The binder covers a surface of helices and loops on an R3H domain-containing protein from Candidatus Blackburnbacteria, where exposed arginines lie near aromatic and acidic side chains. It is a nanobody (VHH) of 115 residues, numbered sequentially rather than by an antibody scheme. Every structure and binding effect described here is computed, and none is measured.

Target sequence: MAVSTKAGKIPNAPKAGGALTAEVTKDQAEELLELVGIDGTVDVTEDKENGFVNVQIETEQAGVLIGHRGETLSSFQTILRQIAFNRLGEAANILVNVGDWKSKREETLRNIAQTAVGKARNTGVAQHIYDLTPAERRFVHILLTDESEIVAESEGEGRERHLVIKLIQ

Starting binder: EVQLVESGGGLVQAGESLRLSCAASGSLSRFWEYGWYRQPPGKQREGVAAIDSDGATYYAESVKGRFAISKANAKNTVYLQMNSLRPEDTAVYYCKVGRFGIGYWGQGTQVTVSS

Predicted complex (target, then binder):
């Protein structure tokens, strides 16, 4: 008897997007905004290449919704994902942004990462980047996949978990 | 590319516990999304528990407080601790891990809970 090791399709699997369309996600995000007292507009698009549902919020209350270093926005996103999980039985890839927060944060992370790569190349000494969220560490990982001779690894636990950028020896 | 093998299923009495394991053939730290799903007899597969890319955990309402998902990167293993099992928990349980919207599934392990 051969054990199937093929990853991928299993018949009758719930389809992500079957009940979680852009329309449903927009309705859910609008309801959550109303519950937390934020007046804004919501635009939802699918990123089919990477399998995400992007929720864009515009509001004059951006600071309240973003919170300290984006912590409030992260909680908002987690709530939407929990609602989607309850509905579909899968953790949905919902990404939430407010105004230009994400693009500005990504630019900051690029600069931090490029500085660390430059120092690692020039000195041969591993560089440590602290105070990144799990999602931000993932973004830097992705950003650095095309850098030759560089590896990025997460080290530590809890608050001490951080990113290490070093040359491949 | 990655292979997943579930284990720990079996026949148990209602009220007992089981711990399912999902061993990955490669480093589990390369994946950012983890989940357990189940297919009860004659029903569609449903989500049981998940860890998303930000490390948050999610549970189906029917298992909250009874089941716990975890992972141990050092052992390349994802776990599902199932406590206070009920006959309606009878199903084939599947492990899934993923990265960038690409998911890998195990072959499943049978859990049967008798009354």
């Amino acid at each position: 008897m051969a054990v199937s090791t093929k990853a991928g399709k299993i018949p009758n699997a719930p389809k992500a997007g079957g009940a979680l369309t852009a329309e449903v996600t927009k309705d859910q995000a609008e309801e959550l905004l109303e519950l937390v007292g934020i007046d804004g507009t919501v635009d939802v698009t699918e990123d089919k290449e990477n399998g995400f549902v992007n929720v864009q919020i515009e509001t004059e209350q951006a600071g309240v919704l973003i919170g300290h270093r984006g912590e409030t926005l992260s909680s908002f996103q987690t709530i939407l994902r929990q609602i989607a999980f309850n509905r579909l039985g899968e953790a949905a890839n919902i990404l939430v942004n407010v105004g230009d927060w994400k693009s500005k944060r990504e630019e900051t992370l690029r600069n931090i990462a490029q500085t660390a790569v430059g120092k690692a190349r020039n000195t041969g000494v591993a560089q440590h980047i602290y105070d990144l969220t799990p999602a931000e560490r993932r973004f830097v990982h992705i950003l650095l996949t095309d850098e030759s001779e560089i590896v990025a690894e997460s080290e530590g636990e809890g608050r001490e978990r951080h990113l290490v950028i070093k040359l491949i020896q | 590319e990655v292979q997943l093998v579930e284990s720990g299923g079996g026949l148990v009495q209602a009220g007992e516990s089981l711990r399912l394991s999902c061993a990955a053939s490669g480093s589990l730290s390369r994946f950012w999304e983890y989940g357990w799903y189940r297919q009860p007899p004659g029903k569609q597969r449903e989500g049981v528990a998940a860890i998303d890319s930000d490390g948050a955990t999610y549970y189906a309402e029917s298992v909250k407080g009874r089941f716990a998902i975890s992972k141990a990167n050092a052992k390349n293993t994802v776990y599902l601790q199932m406590n206070s099992l009920r006959p309606e928990d009878t199903a084939v349980y599947y492990c899934k891990v993923g990265r960038f919207g690409i998911g890998y599934w195990g072959q499943g392990t049978q859990v049967t809970v008798s009354s």

All mutations are in the binder. Each mutant is built from and compared with the reference, the best design so far, which is initially the starting binder.

## Mutant 1

This mutant combines p.Ala56Leu, p.Tyr59Leu, p.Lys96Asn and p.Gly103His. Lys96 forms a salt bridge with target Glu90, Tyr59 and Gly103 only graze the target, and Ala56 has no steady partner. Following these mutations, the binder is predicted to bind much more weakly. No reliable pose emerges. Losing the lysine's charge may contribute, but the four effects cannot be separated.

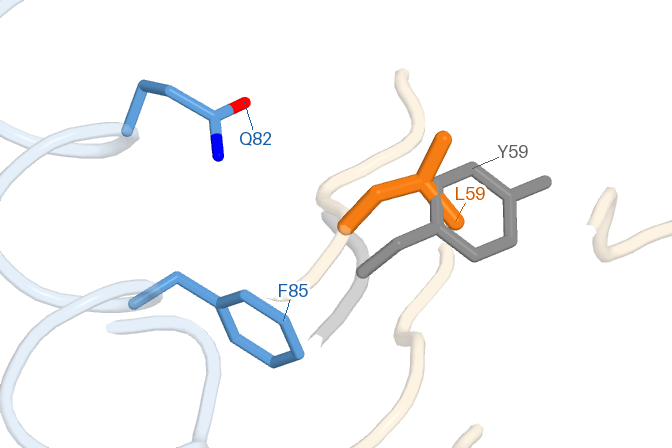
The p.Tyr59Leu site beside target Gln82 and Phe85, with the old side chain gray, the new one orange and target residues blue. In every panel, a dashed line is a polar contact in that particular model; a bond that most other predictions lack is treated as absent in the text.

## Mutant 2

The mutations are p.Tyr58Asp, p.Lys96Arg, p.Gly103Ser and p.Tyr104Val. In CDR2, Tyr58 lies against target Thr78, Arg81, Gln82 and Phe85. Lys96 pairs with target Glu90, while Gly103 and Tyr104 sit by target Gly8 and Ala7. Carrying these changes, the binder is expected to attach far less firmly. Its placement becomes uncertain, plausibly because aspartate cannot cover the helix as a broad ring does.

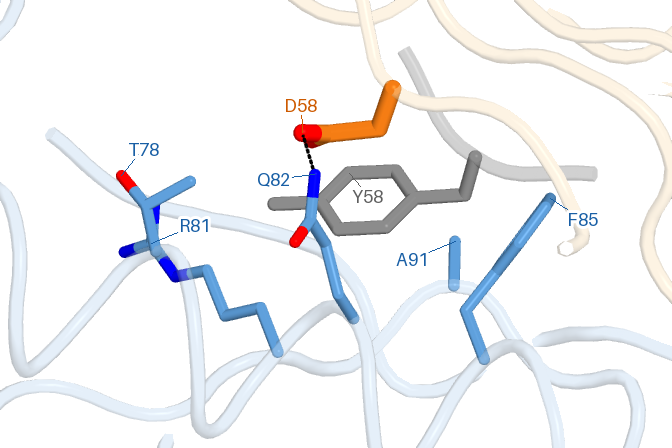
The p.Tyr58Asp site with target Thr78, Arg81, Gln82 and Phe85.

## Mutant 3

Here p.Ala50Val, p.Ser53Thr and p.Asp54Gln in CDR2 join p.Gly103Ala. Ala50 touches target Phe85, Ser53 hydrogen-bonds to target Arg138, and Asp54 bridges target Arg81 and Arg138 while hydrogen-bonding to Gln77. With the reference as the baseline, the set sharply lowers predicted affinity. The model finds no convincing complex. One suspect is glutamine, which offers the two arginines no countercharge.

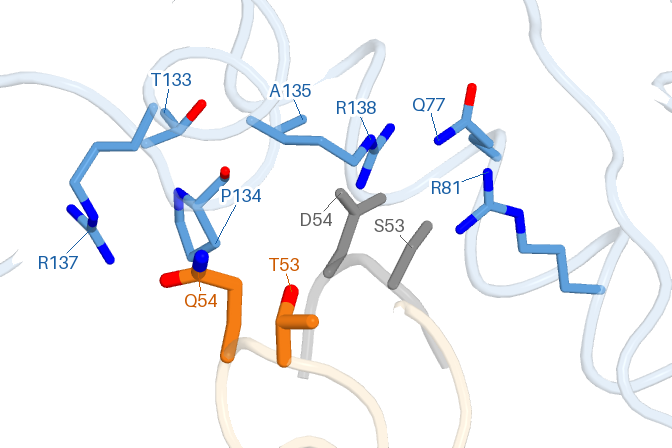
The p.Asp54Gln and p.Ser53Thr sites, overlaid on the reference pose, near target Gln77, Arg81 and Arg138.

## Mutant 4

This mutant carries p.Asp52Leu, p.Ser53Arg, p.Phe100Ile and p.Tyr104Trp. Asp52 pairs with target Arg81, and Ser53 bonds to target Arg138. In CDR3, Phe100 and Tyr104 rest on target Ile142 and Ala7. The modeling suggests that these mutations loosen binding. No pose is dependable. Removing an acid and adding a base beside target arginines is a possible electrostatic cause.

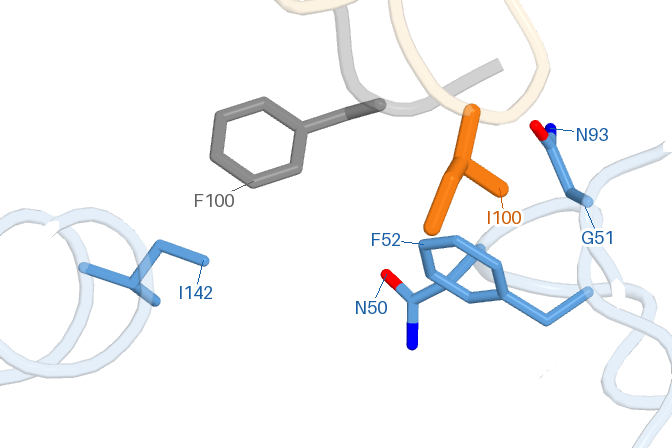
The p.Phe100Ile site, overlaid on the reference pose, with target Gly51, Asn93 and Ile142.

## Mutant 5

The pair p.Tyr58Ser and p.Tyr104Met replaces two rings, one on the target helix around Arg81 and one on target Ala7. This variant, set against the reference, is a much weaker binder by prediction. It has no well-defined pose. Tyr58 has the more extensive contacts, so its shortening to serine is the likelier cause.

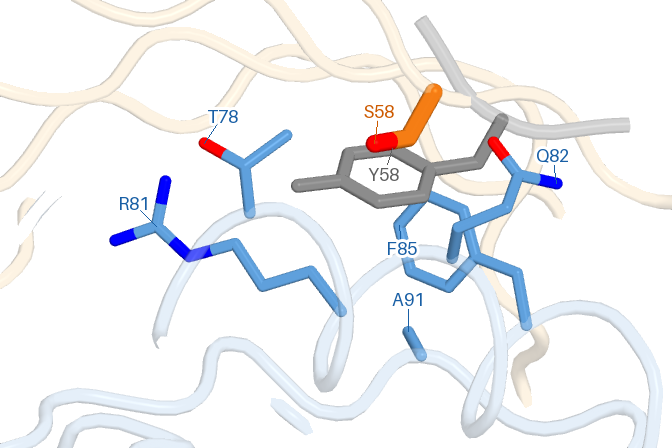
The p.Tyr58Ser site facing target Thr78, Arg81, Gln82 and Phe85.

## Mutant 6

The mutations are p.Ala50Val, p.Tyr58Asp, p.Tyr59His and p.Phe100Arg. Ala50 and Tyr58 share target Phe85, Tyr59 brushes the same helix, and Phe100 meets target Ile142. Following these changes, computed binding is far weaker. The binder cannot be placed reliably. Loss of the ring at 58 is again a reasonable suspect, though not an isolated one.

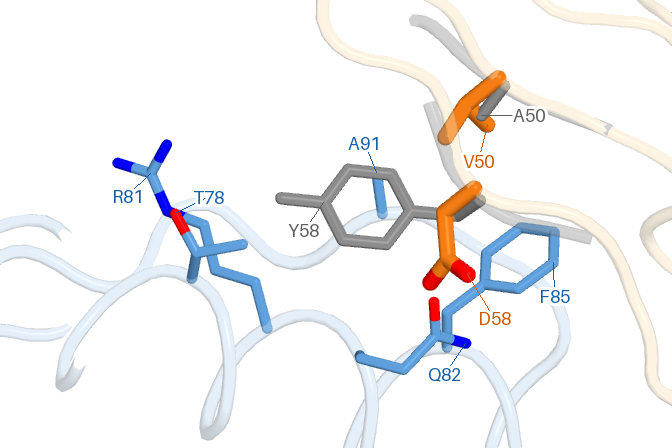
The p.Tyr58Asp and p.Ala50Val sites, overlaid on the reference pose, near target Arg81, Phe85 and Ala91.

## Mutant 7

Here p.Arg30Asp in CDR1 accompanies p.Ile102Gly in CDR3. Neither original residue has a steady target contact. Carrying both, the binder is predicted to attach more firmly, and this mutant becomes the reference.

The pose shifts, and Asp30 forms salt bridges with target Arg137 and Arg161, while binder Trp32 leaves target Arg138. Gly102 finds no partner. Reversing the charge probably suits this basic patch, although the glycine may also help by altering its loop.

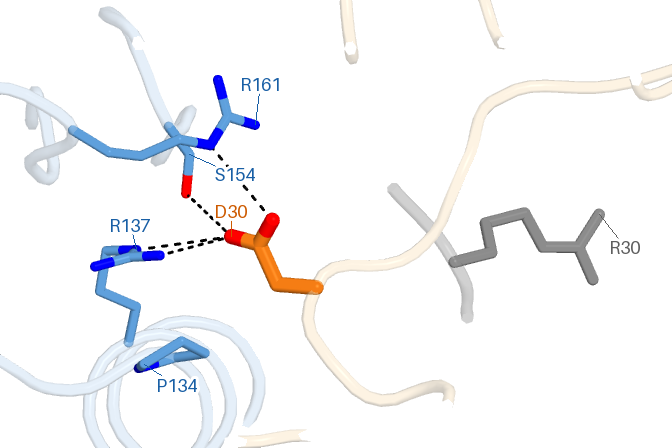
The p.Arg30Asp site near target Arg137 and Arg161, with the old binder overlaid on the new pose.

## Mutant 8

This mutant pairs p.Ala50Asp, at a contact with target Phe85, with p.Lys96Gln, at the salt bridge to target Glu90. Relative to the reference, the pair greatly lowers predicted affinity. No credible pose remains. A carboxylate pressed against a phenyl ring would be costly to desolvate, and glutamine cannot balance the glutamate's charge, so either could be responsible.

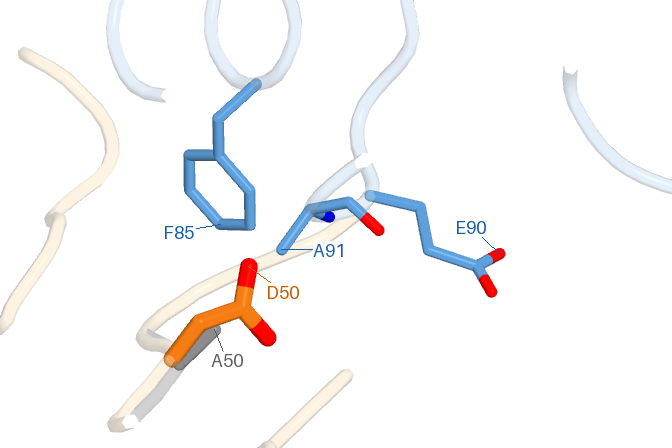
The p.Ala50Asp site, overlaid on the reference pose, with target Phe85, Glu90 and Ala91.

## Mutant 9

The mutations are p.Gly55Glu and p.Phe100Gly. Gly55 has no steady partner, and Phe100 now rests on target Asn93. The modeled complex suggests that the pair tightens binding, and it becomes the reference.

Glu55 lies against target Pro134, while Gly100 only skims target Gly51 and Asn93. The added contact, or extra negative charge near the arginines, may explain the gain. The ring at 100 appears dispensable in this setting.

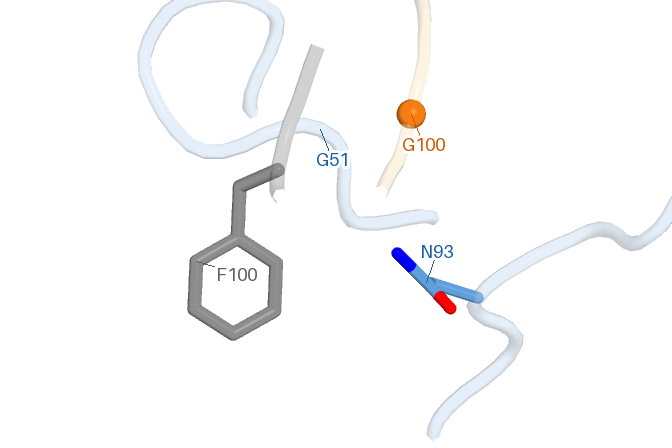
The p.Phe100Gly site near target Gly51 and Asn93, with the old binder overlaid on the new pose.

## Mutant 10

The same positions change again, through p.Glu55Leu and p.Gly100Asn, altering the contact with target Pro134 and the light touch on target Gly51 and Asn93. This variant is predicted to be a weaker binder than the reference. The pose moves: Leu55 meets target Gly158, and Asn100 makes only glancing contacts, including target Leu20 and Ala92. Lost charge at 55 or added bulk at 100 could account for it.

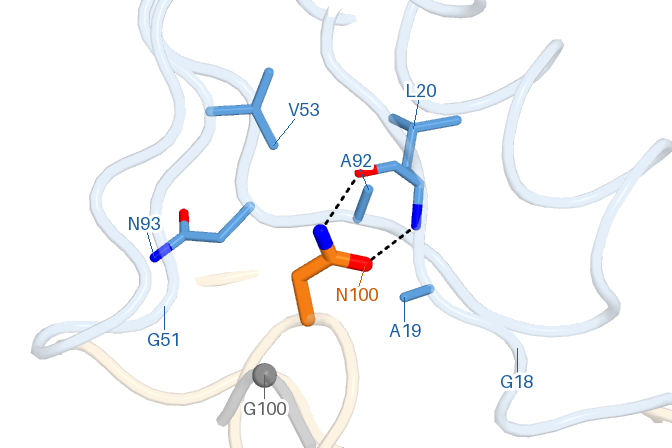
The p.Gly100Asn site with target Ala19, Leu20, Gly51, Val53 and Ala92.

## Mutant 11

Here p.Asp52Ser and p.Tyr58Glu change two neighbors of target Arg81, its salt-bridge partner and the ring that lies against it. Following these mutations, the binder is expected to bind much more weakly. The model settles on no pose. An acid at 58 apparently cannot make up for the combined loss of ring and ion pair.

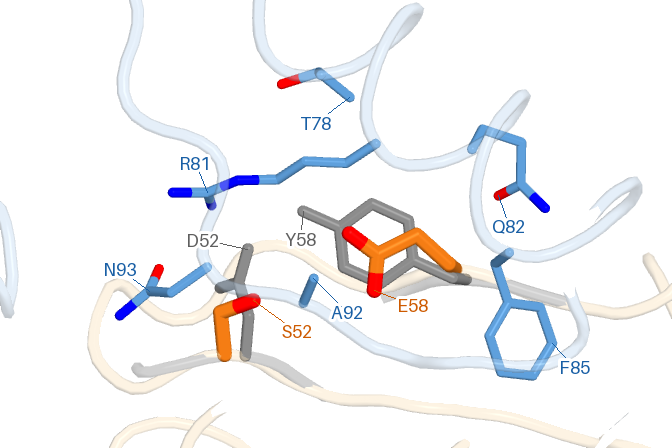
The p.Tyr58Glu and p.Asp52Ser sites with target Thr78, Arg81, Gln82 and Phe85.

## Mutant 12

The CDR2 mutations p.Ala56Gly and p.Thr57Ile replace residues that just reach target Thr78 and Gln82, respectively. Carrying them, the binder attaches more firmly in the prediction, and they enter the reference.

Gly56 has no steady contact, and Ile57 still only grazes target Gln82, so local contacts do not explain the gain. The pose shifts, however, bringing binder Trp32 onto target Ala91 and Ala92, which suggests an indirect effect.

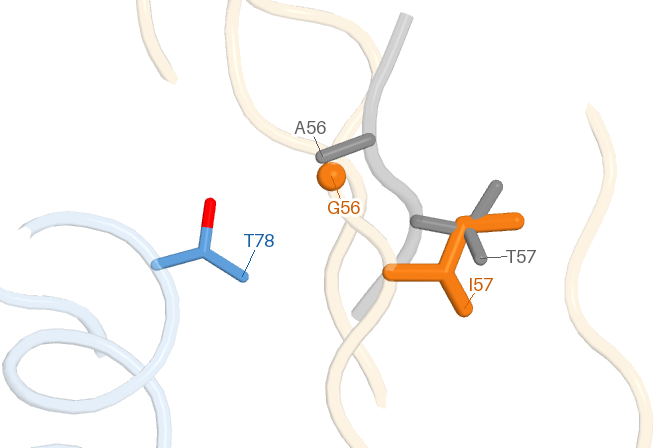
The p.Thr57Ile and p.Ala56Gly sites near target Thr78.

## Mutant 13

This mutant combines p.Asp54Val and p.Tyr59Thr. Asp54 bridges target Arg81 and Arg138, while Tyr59 lightly touches target Phe85 and Asn86. Against the reference baseline, the pair steeply lowers computed affinity.

Val54 merely brushes target Gln77 and Ala135, and Thr59 brushes target Gln82. In the shifted pose, binder Asp52 gains packing against target Arg81, but Trp32 loses the target loop from Ala91 to Asn93. The missing carboxylate is the likeliest cause.

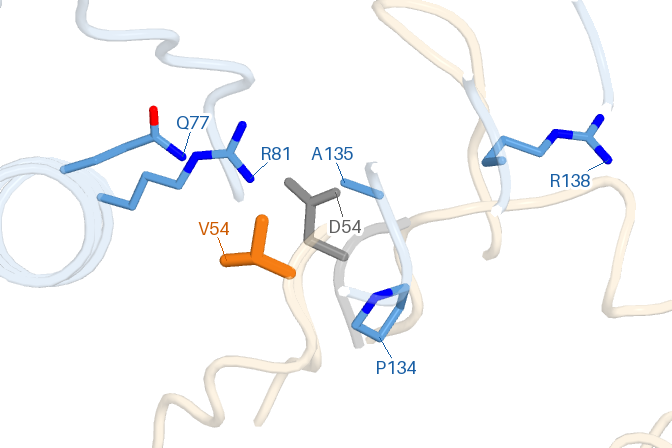
The p.Asp54Val site among target Gln77, Arg81, Ala135 and Arg138.

## Mutant 14

The mutations are p.Ser53Asp and p.Tyr104Thr. The backbone of Ser53 hydrogen-bonds to target Arg138, and Tyr104 skims target Ala7 and Gly8. The modeling suggests that these changes loosen binding considerably. No trustworthy pose results, and the earlier contacts do not say why. An extra acid near an arginine is evidently no guarantee of improvement.

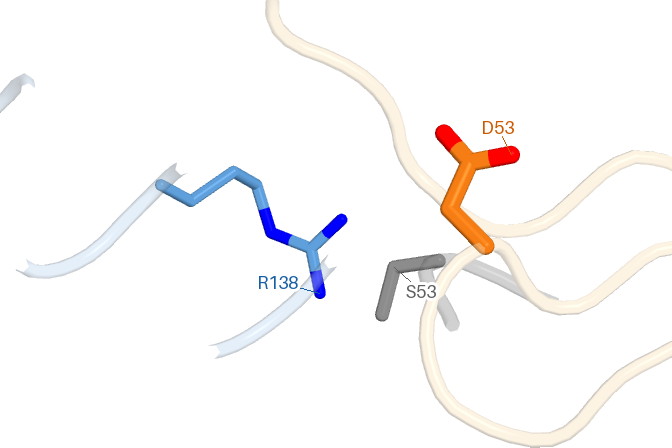
The p.Ser53Asp site, overlaid on the reference pose, beside target Arg138.

## Mutant 15

Here p.Asp54Gly removes the side chain joining target Arg81 and Arg138, and p.Tyr104His alters a marginal contact with target Ala7 and Gly8. Set against the reference, this variant is predicted to be a far weaker binder.

Gly54 scarcely reaches target Arg81, and His104 has no steady partner. The pose shifts and binder Trp32 again loses its loop contacts, despite a new salt bridge from binder Glu55 to target Arg137. Glutamine, valine and glycine at 54 all accompany large losses, which points to the missing charge.

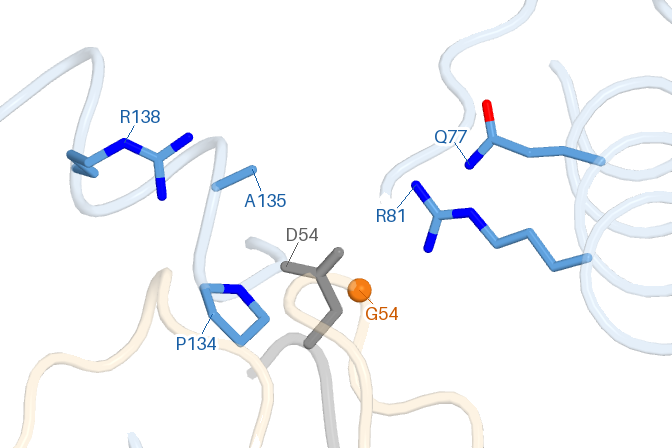
The p.Asp54Gly site among target Gln77, Arg81, Ala135 and Arg138.

## Mutant 16

This mutant carries p.Tyr34Val, p.Ala50Tyr, p.Gly98Ser and p.Gly103Ser. Of the original residues, only Ala50 has a steady partner, target Phe85. Following these mutations, the binder is predicted to bind more strongly, and it becomes the reference.

Tyr50 covers target Phe85 and Ala91, while binder Tyr58 gives up Phe85. The other three new residues make no steady target contact. A ring may fill this nonpolar site better than alanine, valine or aspartate, but the accompanying mutations could matter too.

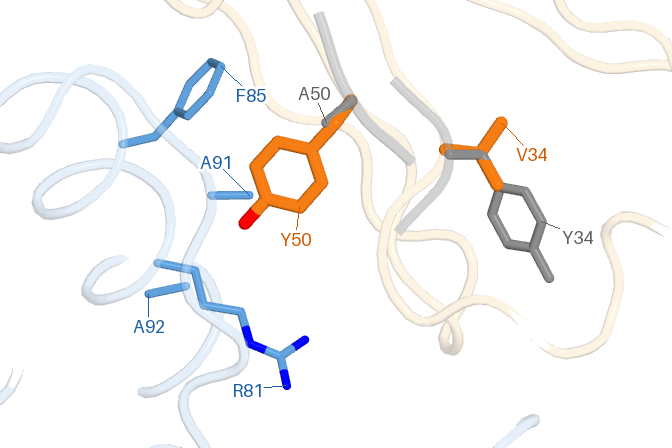
The p.Ala50Tyr and p.Tyr34Val sites with target Arg81, Phe85, Ala91 and Ala92.

## Mutant 17

The mutations are p.Ser53Arg and p.Tyr58Phe. Ser53 hydrogen-bonds to target Arg138, and Tyr58 rests on target Thr78, Arg81 and Gln82. Carrying both, the binder is expected to attach with about equal firmness, so the reference stays.

Phe58 keeps the same partners, suggesting that the ring matters more than the hydroxyl. Arg53 retains the backbone hydrogen bond and lies against target Arg138, where packing may offset the repulsion of like charges. This makes p.Asp52Leu a stronger suspect in mutant 4.

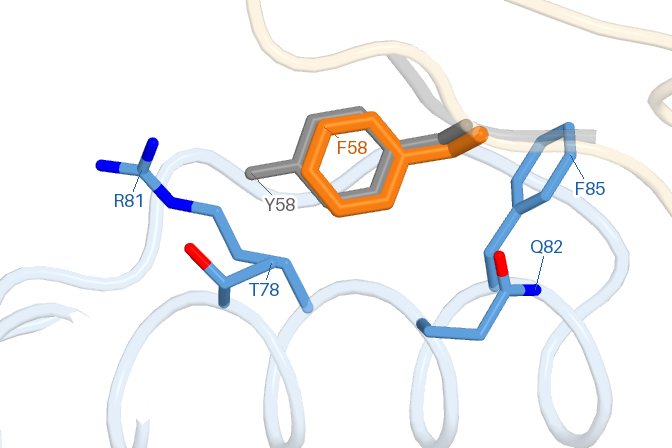
The p.Tyr58Phe site against target Thr78, Arg81, Gln82 and Phe85.

## What the target asks of a binder

The best design is mutant 16, which also inherits the mutations of mutants 7, 9 and 12. Its interface is modeled with confidence, and its predicted binding is far stronger than at the start.

Final binder: EVQLVESGGGLVQAGESLRLSCAASGSLSDFWEVGWYRQPPGKQREGVAYIDSDEGIYYAESVKGRFAISKANAKNTVYLQMNSLRPEDTAVYYCKVSRGGGSYWGQGTQVTVSS

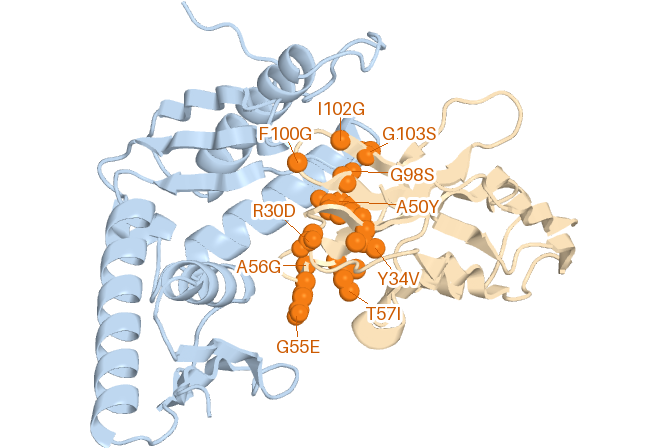
The final complex, with the target pale blue, the binder pale orange and side chains that differ from the start as orange spheres.

The predictions favor an interface centered on CDR2. Binder Asp52 and Asp54 supply carboxylates to target Arg81, with Asp54 also reaching target Arg138 and the backbone of Ala135. Binder Ser53 hydrogen-bonds to target Arg138, though arginine also appears tolerable there. An aromatic residue at binder position 58 covers the target helix, and Tyr50 suits target Phe85 and Ala91.

The neighboring target loop, Gly89 to Asn93, takes packing from binder Trp32, Glu33 and Tyr37, and backbone hydrogen bonds from Tyr37 and Gly47. Acids at binder positions 30 and 55 and glycines at 56, 100 and 102 accompany predicted gains, although none is tested alone or appears among the final model's main contacts.

The predictions weigh against neutralizing binder Asp52 or Asp54, placing a small polar or acidic residue at 58, or adding an acid at 50 or 53. Every mutant that replaces Tyr59, Lys96 or Tyr104 also fares worse, though always alongside other changes. Above all, they favor keeping carboxylates at the target's arginines and aromatic rings on the helix beside them.